Edits to a nanobody against a DnaB-like N-terminal domain protein

The target is a DNA helicase DnaB-like N-terminal domain-containing protein from Candidatus Portnoybacteria, possibly just one domain of it. The site spans a helical face and neighbouring loops, mixing hydrophobic and charged side chains.

Target sequence: MKKGKREGEEIKTIDFIRKIPPQAVEAEIVLLQTIFFDNQVASEARDIISDSGEEFYRHAHEIIYRAMISILKRGGTIDLITLIDELRRQDKLDTVGGTYYLDQLFLKEAPTMKTAEYCPANAEHYAHIIVQKYLLRKIISIGWEVIERANNEDEMRVIISKMRKIKTMIDELIVEVKRRA

Starting nanobody, 125 residues: QVQLVESGGGVVQTGDSLMLSCTVSGHTLSVFESGWFRQTPRKQREFVAAINTFEGSTIYGNSVKGRFTVSRDNAKNMVYLRMNSLKPEDTAVYFCAVSRNWGIFLTPAGEYHYWGQGTQVTVSS

Predicted complex (target, then binder):
């Protein structure tokens, strides 16, 4: 039984989305590590990445980043103990992968530790890469919405309404990009 | 903000079928992966099923494969879980969840950004 009316285009859309999501998970890891071991780096990251951490591709990294910011806002110091305590307080420790994942990120013997990438001077660069990938994902999501709306309309007035919604999404993204410039 | 509201829970008998619904509202244009999780009072949330918004591919937890079906109505922003051949061990609070991202691992709860409040399903012997 055929899937929908445009199986060939559905396959291309699936392959595009599945195979090429813009993301910089390694930059996320290194940025979090840099903040963890040099807490003052957080002020540079916060100029570029929002305090919500929405720019992170990994939701676990978003949550960890927010927890780090919360600790610093209260005048605390980030270390493994305070980070675990803060994530427990937020009821998010299991969500990020527990102490196991935090050990993998922040213990000096962890496989993710790379001395050359562990440089505070590069924190702004990593933050910009993370934001760039986030914005590219937003562009792709708009493209996906265009495809979805085009595949499901039946009447001209519905087409016009869908076009207006897409324009609004584009305008909002342009505003967001300009705000960050 | 994305809000999720589950409905369709209740008390049923062993062998019965039940369909759960999840209404996704708010800023829904960035919702890519949808999933169902369940939880009993003393366990971590267990992955039940997930569906991709565009391609419609699905994945199921081993304990429900062959009995449960996840589906999505993009026009209505609804996610469904049809549960057949229910067993007492299916008794749990069922949660709908969605992610802003694609290409994620679908089974870890931590990959999902927005969660519903849950609906109780109880399967009597």
């Amino acid at each position: 039984m055929k899937k929908g009316k445009r199986e060939g285009e559905e396959i291309k859309t699936i392959d595009f989305i599945r195979k090429i999501p813009p993301q910089a998970v390694e930059a996320e890891i290194v940025l979090l590590q840099t903040i963890f071991f040099d807490n003052q780096v957080a002020s540079e990251a916060r100029d570029i990445i929002s305090d919500s951490g929405e720019e992170f591709y990994r939701h676990a990294h978003e949550i960890i980043y927010r927890a780090m910011i919360s600790i610093l806002k209260r005048g605390g110091t980030i270390d493994l103990i305070t980070l675990i305590d803060e994530l427990r307080r937020q009821d998010k420790l299991d969500t990020v992968g527990g102490t196991y994942y935090l050990d993998q990120l922040f213990l000096k013997e962890a496989p993710t530790m790379k001395t050359a990438e562990y440089c505070p001077a590069n924190a702004e660069h990593y933050a910009h890469i993370i934001v760039q990938k986030y914005l590219l994902r937003k562009i792709i999501s708009i493209g996906w919405e265009v495809i979805e709306r085009a595949n499901n309309e039946d009447e001209m007035r519905v087409i016009i309404s869908k076009m207006r919604k897409i324009k609004t999404m584009i305008d909002e993204l342009i505003v967001e990009v300009k705000r960050r410039a | 903000q994305v809000q999720l509201v589950e409905s369709g829970g209740g008390v049923v008998q062993t062998g019965d079928s039940l369909m759960l619904s999840c209404t996704v509202s708010g800023h829904t244009l960035s919702v890519f992966e949808s999933g169902w999780f369940r939880q009993t009072p003393r366990k971590q949330r267990e992955f039940v099923a997930a569906i991709n918004t565009f391609e419609g591919s699905t994945i199921y937890g081993n304990s429900v494969k062959g009995r449960f079906t996840v589906s999505r109505d993009n026009a209505k922003n609804m996610v469904y879980l049809r549960m057949n051949s229910l067993k007492p061990e299916d008794t749990a609070v069922y949660f709908c969840a969605v992610s802003r991202n694609w290409g994620i691992f679908l089974t870890p709860a931590g990959e999902y950004h927005y969660w519903g409040q849950g609906t109780q399903v109880t399967v009597s012997s």

All structures and binding outcomes here are computed, not measured. Numbering runs sequentially along each chain and follows no antibody scheme.

At the start, the binder's CDR1 and CDR2 rest against target Ser141, Trp144 and Glu145 and make polar contacts with target Arg18. In CDR3, Trp102 lies against target Pro21, Arg137 and Ile140, while Arg100 and Glu111 form salt bridges with target Glu62 and Arg58, respectively. Each round edits the baseline, the best binder so far, and is compared with it.

With L29V in CDR1 and T53A in CDR2, the binder in round 1 is predicted to rank above the starting design. The smaller side chains give up their respective contacts with target Glu145 and Trp144, and the pose shifts. Binder Thr28 now hydrogen-bonds to target Glu145, and binder Ser30 meets target Glu148. The new seating may outweigh the lost packing, and both edits are kept.

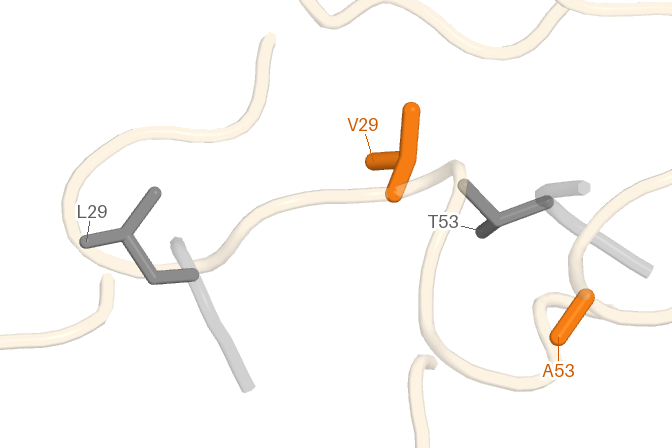
L29V and T53A with the old binder laid onto the new pose, old side chains gray and new ones orange; target residues, blue in other close-ups, are too distant to draw. The close-ups each come from a single predicted structure, whose polar contacts are dashed; the text counts only contacts that most of the models share.

In round 2, with N52Q in CDR2 and P108L in CDR3, modelled binding appears enhanced. Binder Asn52 only grazes target Arg18, and neither replacement holds a steady contact. Elsewhere, binder Gly103 gains a backbone hydrogen bond to target Tyr57, while binder Ile104 and Glu111 lose some contacts. The benefit may come indirectly, through loop shape. Both edits carry forward.

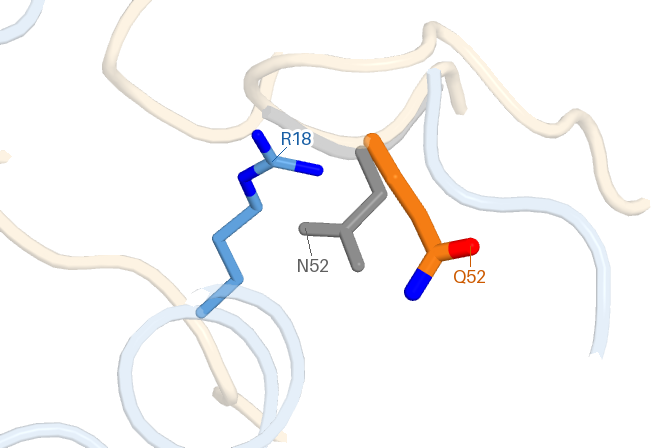
N52Q beside target Arg18.

According to the structural model, V29L and E55T in round 3 leave binding about the same. Neither valine nor leucine at binder position 29 engages the target in this pose. In CDR2, position 55 trades a faint contact with target Arg18 for faint ones with Ile14 and Asp15. Such marginal contacts fit the result, and the baseline stays.

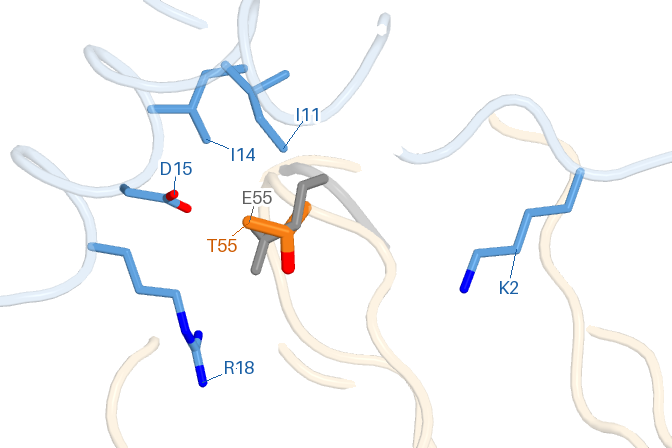
E55T with target Ile14, Asp15 and Arg18.

The G103R and H113Y variant of round 4, set against the baseline, is predicted to be a far weaker binder. In the baseline's CDR3, Gly103 bonds through its backbone to target Tyr57, and His113 leans on target His59. The variant cannot be placed reliably, so its contacts are unknown. Crowding by arginine where glycine has no side chain is one possible cause. Neither edit is kept.

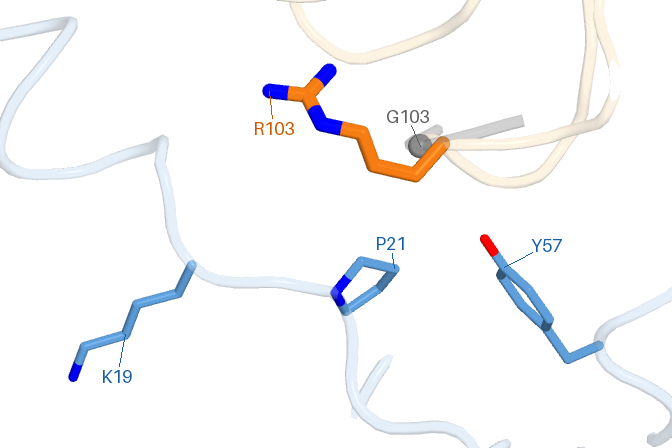
G103R with target Lys19, Pro21 and Tyr57.

Round 5 evaluates W102I and G103W, and this binder is expected to bind far more weakly than the baseline. Binder Trp102 ordinarily hydrogen-bonds to the backbone of target Ile17 and fits against Arg18, Pro21, Arg137 and Ile140. Isoleucine lacks both the broad ring and its hydrogen-bond donor, and the second edit adds bulk next door. No dependable pose emerges to test either explanation, and both edits are dropped.

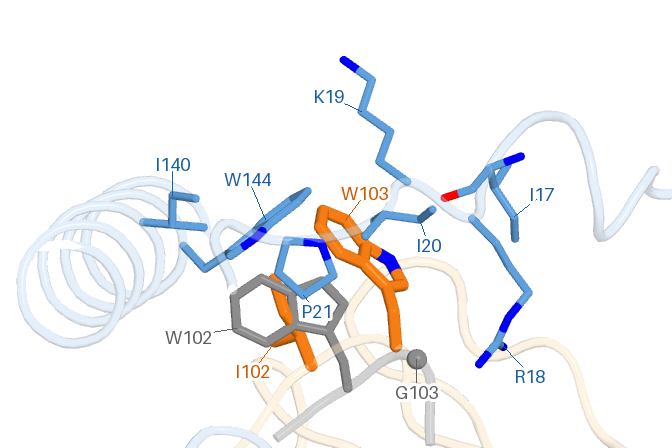
W102I and G103W with target Ile17, Arg18, Pro21 and Ile140.

With E55Y and E111Y in round 6, the binder is predicted to rank far below the baseline. Its Tyr55 only skims target Asp15 and Trp144. In CDR3, Tyr111 exchanges the salt bridge to target Arg58 for a glancing contact with His59, and binder Gly110 loses its backbone bond to that histidine. Losing these polar contacts is the likelier cause, and the pair is discarded.

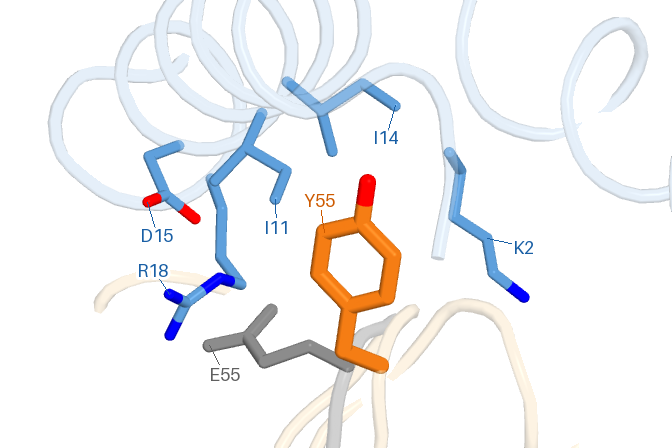
E55Y near target Ile14, Asp15 and Arg18.

In the presence of G103T and I104L, in round 7, computed binding appears greatly diminished. Binder Thr103 lacks glycine's backbone bond to target Tyr57, while position 104 stays at the fringe of that tyrosine. A branched side chain at 103 may disfavour the loop shape that glycine allows. Binder Glu111 gains a bond to the backbone of target His59, but the baseline stands.

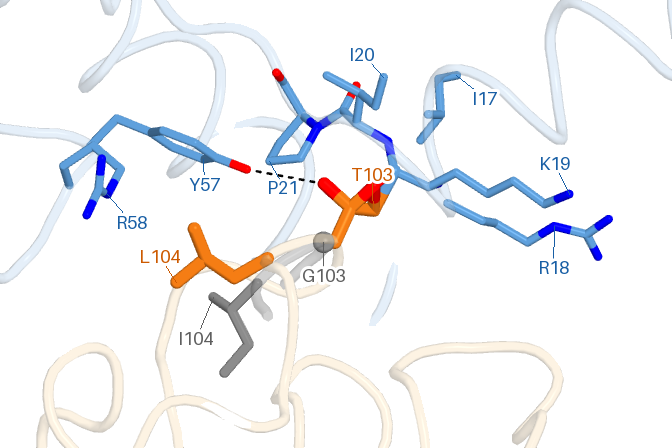
G103T and I104L with target Arg18, Tyr57 and Arg58.

The structural model has G103M and H113N sharply decreasing binding in round 8. Yet binder Met103 retains the bond to target Tyr57 and adds packing against Lys19 and Pro21, while binder Asn113 stays against target His59 and hydrogen-bonds to it. The contacts do not explain the loss. Both edits are left behind.

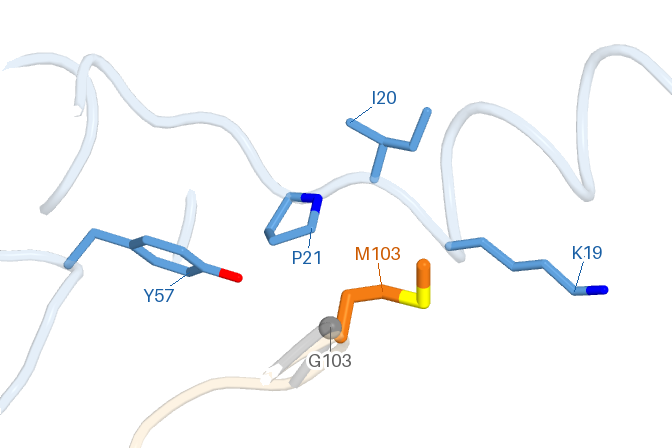
G103M with target Lys19, Ile20, Pro21 and Tyr57.

The F32L and E55D variant of round 9 is predicted to be a stronger binder than the baseline. In CDR1, Leu32 gives up phenylalanine's slight contact with target Ser141. Binder Asp55 sits near target Asp15, a normally unfavourable meeting of like charges. The gain may instead come from their neighbours: binder Ser30 hydrogen-bonds to target Glu148, and binder Val31 and Phe54 settle against target Glu145 and Ile17, respectively. Both edits join the baseline.

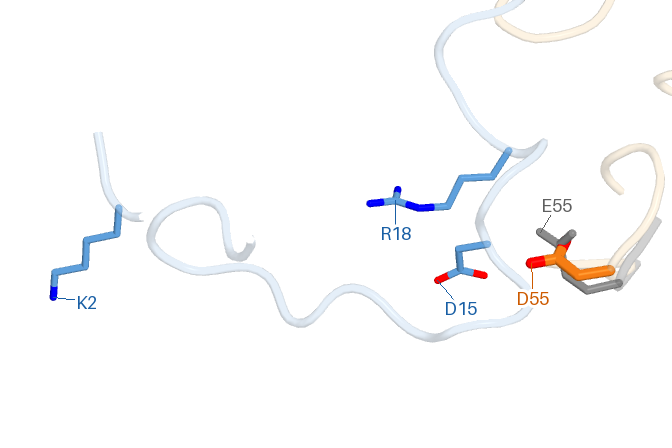
E55D with target Lys2, Asp15 and Arg18.

Round 10 tests T28R and E111Y, giving much weaker predicted binding. Binder Arg28 still touches target Glu145 but loses threonine's hydrogen bond and forms no salt bridge, despite the opposite charges. Binder Val31 also leaves that glutamate, and Tyr111 again forfeits the bridge to target Arg58. Either edit could be costly, and neither is retained.

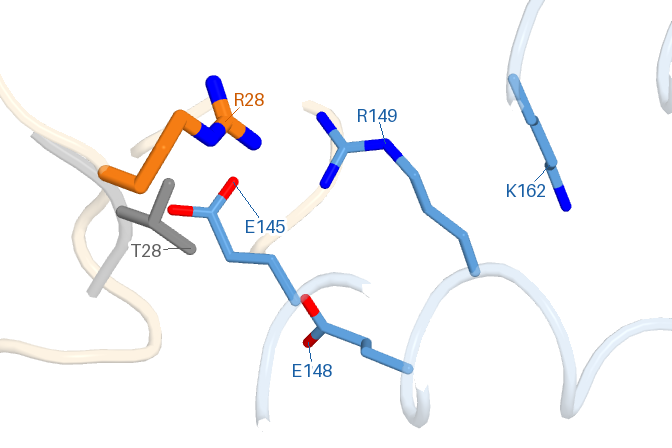
T28R with target Glu145, Glu148, Arg149 and Lys162.

With F54Y and G110E, the round 11 binder is expected to rank far below the baseline. Its Tyr54 holds target Trp144 but loses Ile17, whose backbone also loses the bond from binder Trp102. Binder Glu110 preserves the backbone bond to target His59 and reaches Thr95. The added hydroxyl at 54 may suit the hydrophobic patch poorly, though replacing glycine could also matter. The baseline is unchanged.

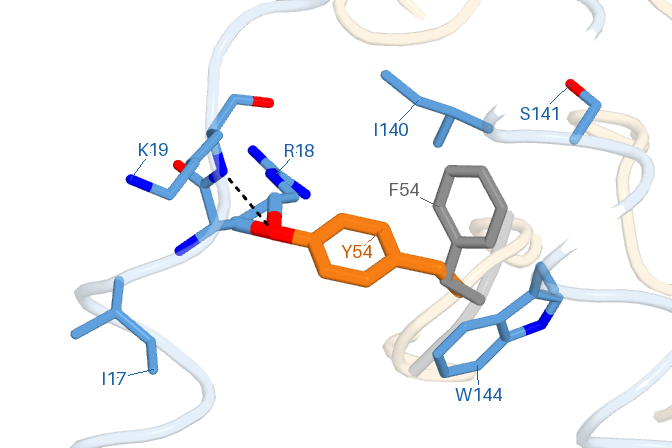
F54Y with target Ile17, Ile140 and Trp144.

With N101F and Y112F present in CDR3 in round 12, modelled binding appears much diminished. Binder Asn101 hydrogen-bonds to target Arg137 and the backbone of Tyr57. Phenylalanine lies against both, and against target Tyr134, but its ring cannot supply those bonds. Binder Phe112 keeps its backbone bond to target His59, so suspicion falls mainly on position 101. The pair is dropped.

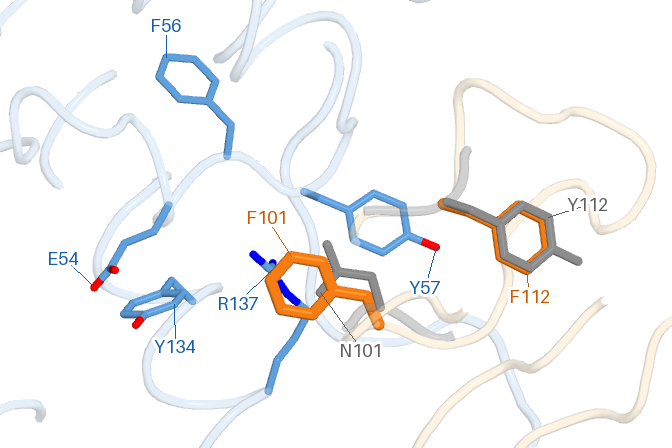
N101F and Y112F with target Tyr57, Tyr134 and Arg137.

According to the structural model, E111W and Y112V in round 13 greatly decrease binding. The original binder residues provide the salt bridge to target Arg58 and a backbone bond to target His59. Tryptophan removes the charge and valine may alter the backbone's preferred shape, but the variant's placement is too uncertain to show the consequences. Neither edit carries forward.

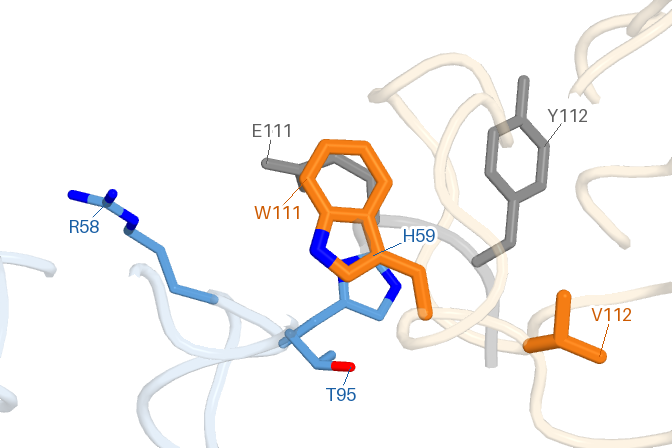
E111W and Y112V with target Arg58, His59 and Thr95.

Set against the baseline, the G110P and Y112G variant of round 14 is computed to be a far weaker binder. Both positions ordinarily bond to target His59 through their backbones. Proline restricts the chain and glycine loosens it, so either could disturb that arrangement, although there is no trustworthy pose to inspect. The baseline remains.

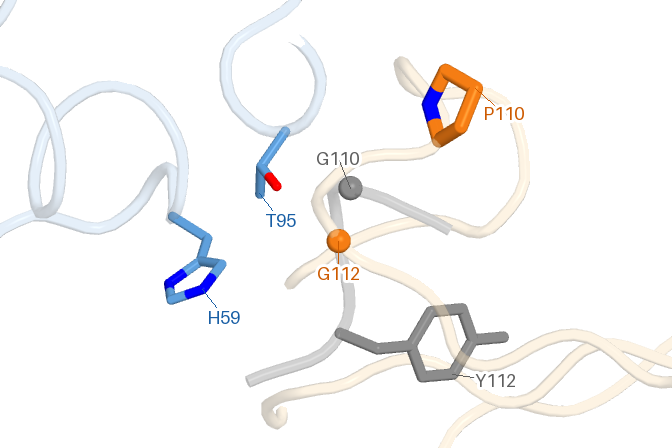
G110P and Y112G with target His59 and Thr95.

Round 15 evaluates N101S and W102Y, and this binder is predicted to bind more weakly than the baseline. Its Ser101 keeps the contacts with target Tyr57 but loses the bond to Arg137. Its Tyr102 still fits against target Pro21, Arg137 and Ile140 but no longer reaches Ile17. These smaller relatives seem to do only part of the original job, and they are not adopted.

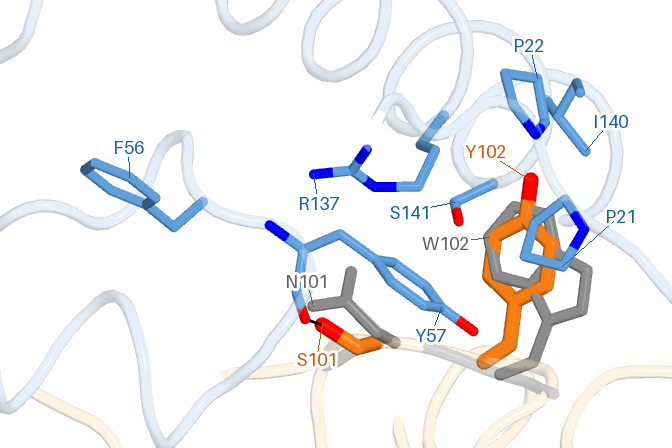
N101S and W102Y with target Pro21, Tyr57, Arg137 and Ile140.

With Q52R and F54Y in round 16, the binder's predicted rank falls far below the baseline. Position 52 still has no lasting target contact. Binder Tyr54 again leaves target Ile17, this time lying against Lys19 and Trp144, and binder Ser30 loses its bond to target Glu148. New contacts, including a bond from binder Thr28 to target Arg149, apparently do not compensate. Both edits are discarded.

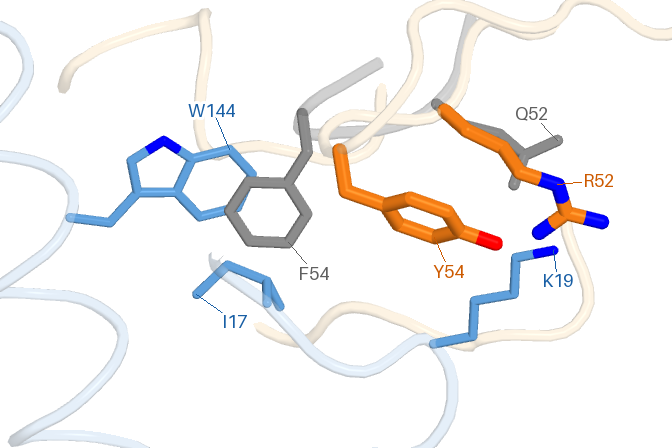
F54Y and Q52R near target Ile17, Lys19 and Trp144, with the old binder laid onto the new pose.

In the presence of L108G and E111D, in round 17, computed binding appears sharply diminished. Binder Asp111 retains the salt bridge to target Arg58, and position 108 still makes no steady contact. However, binder Gly103 and Gly110 lose their backbone bonds to target Tyr57 and His59, respectively. A shorter acid, a more flexible loop or both may misalign CDR3. The baseline stays.

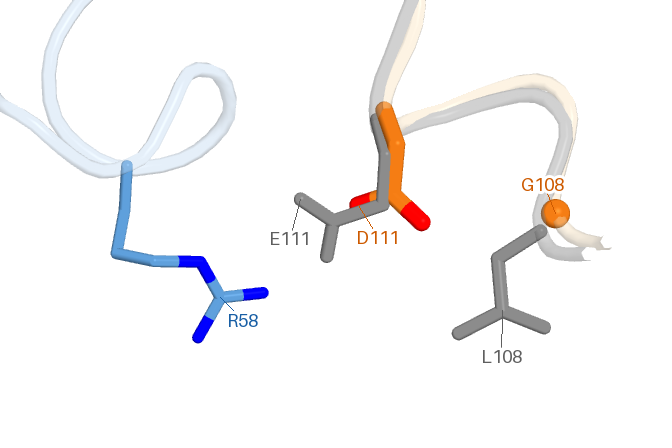
E111D and L108G with target Arg58.

In the structural model, F54V and D55R decrease binding in round 18. Binder Arg55 turns the like-charge encounter with target Asp15 into a salt bridge, and binder Val54 still touches target Ile17 and Trp144. However, binder Trp102 loses its bond to target Ile17, and binder Val31 leaves target Ser141. Valine may fill the patch less well than phenylalanine, outweighing the better charge match. Neither edit is kept.

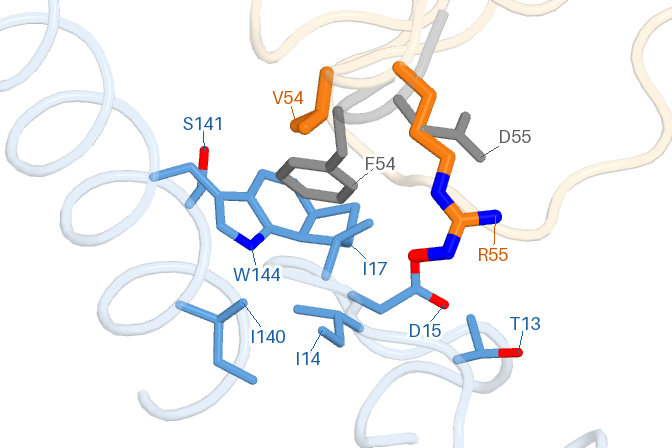
F54V and D55R with target Asp15, Ile17 and Trp144.

The best design is the round 9 baseline, carrying L29V, F32L, N52Q, T53A, E55D and P108L. It is predicted to bind far better than the start, and its interface is modelled with confidence.

Final sequence: QVQLVESGGGVVQTGDSLMLSCTVSGHTVSVLESGWFRQTPRKQREFVAAIQAFDGSTIYGNSVKGRFTVSRDNAKNMVYLRMNSLKPEDTAVYFCAVSRNWGIFLTLAGEYHYWGQGTQVTVSS

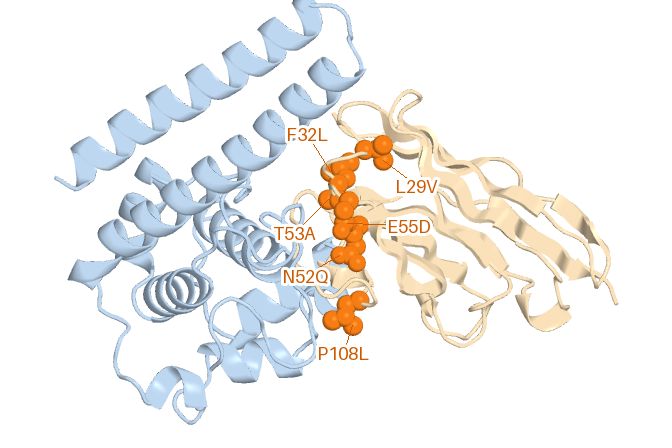
The whole final complex, target pale blue and binder pale orange, with side chains that differ from the start as orange spheres.

The predictions favour a binder anchored by CDR3, although the edits all come in pairs, so each residue's role is an inference. They favour tryptophan at 102 to span target Ile17, Pro21, Arg137 and Ile140, asparagine at 101 to hydrogen-bond with target Tyr57 and Arg137, and glycine at 103. Position 111 is best served by glutamate facing target Arg58, with binder Gly110, Tyr112 and His113 gathered around target His59. Binder Arg100 pairs with target Glu62, though no round varies it.

Outside CDR3, the favoured arrangement has phenylalanine at 54 against target Ile17 and Trp144, and hydrophobic Val31 on the target helix. Small polar binder residues hydrogen-bond to the target's acids, Thr28 to Glu145, and Ser30 and framework Asn74 to Glu148. The predicted gains come from edits that themselves end up with little or no target contact and seem to help their neighbours settle. The predictions argue against adding a side chain at 103, removing the charge at 111, placing tyrosine at 54, or trading CDR3's hydrogen bonds for extra packing.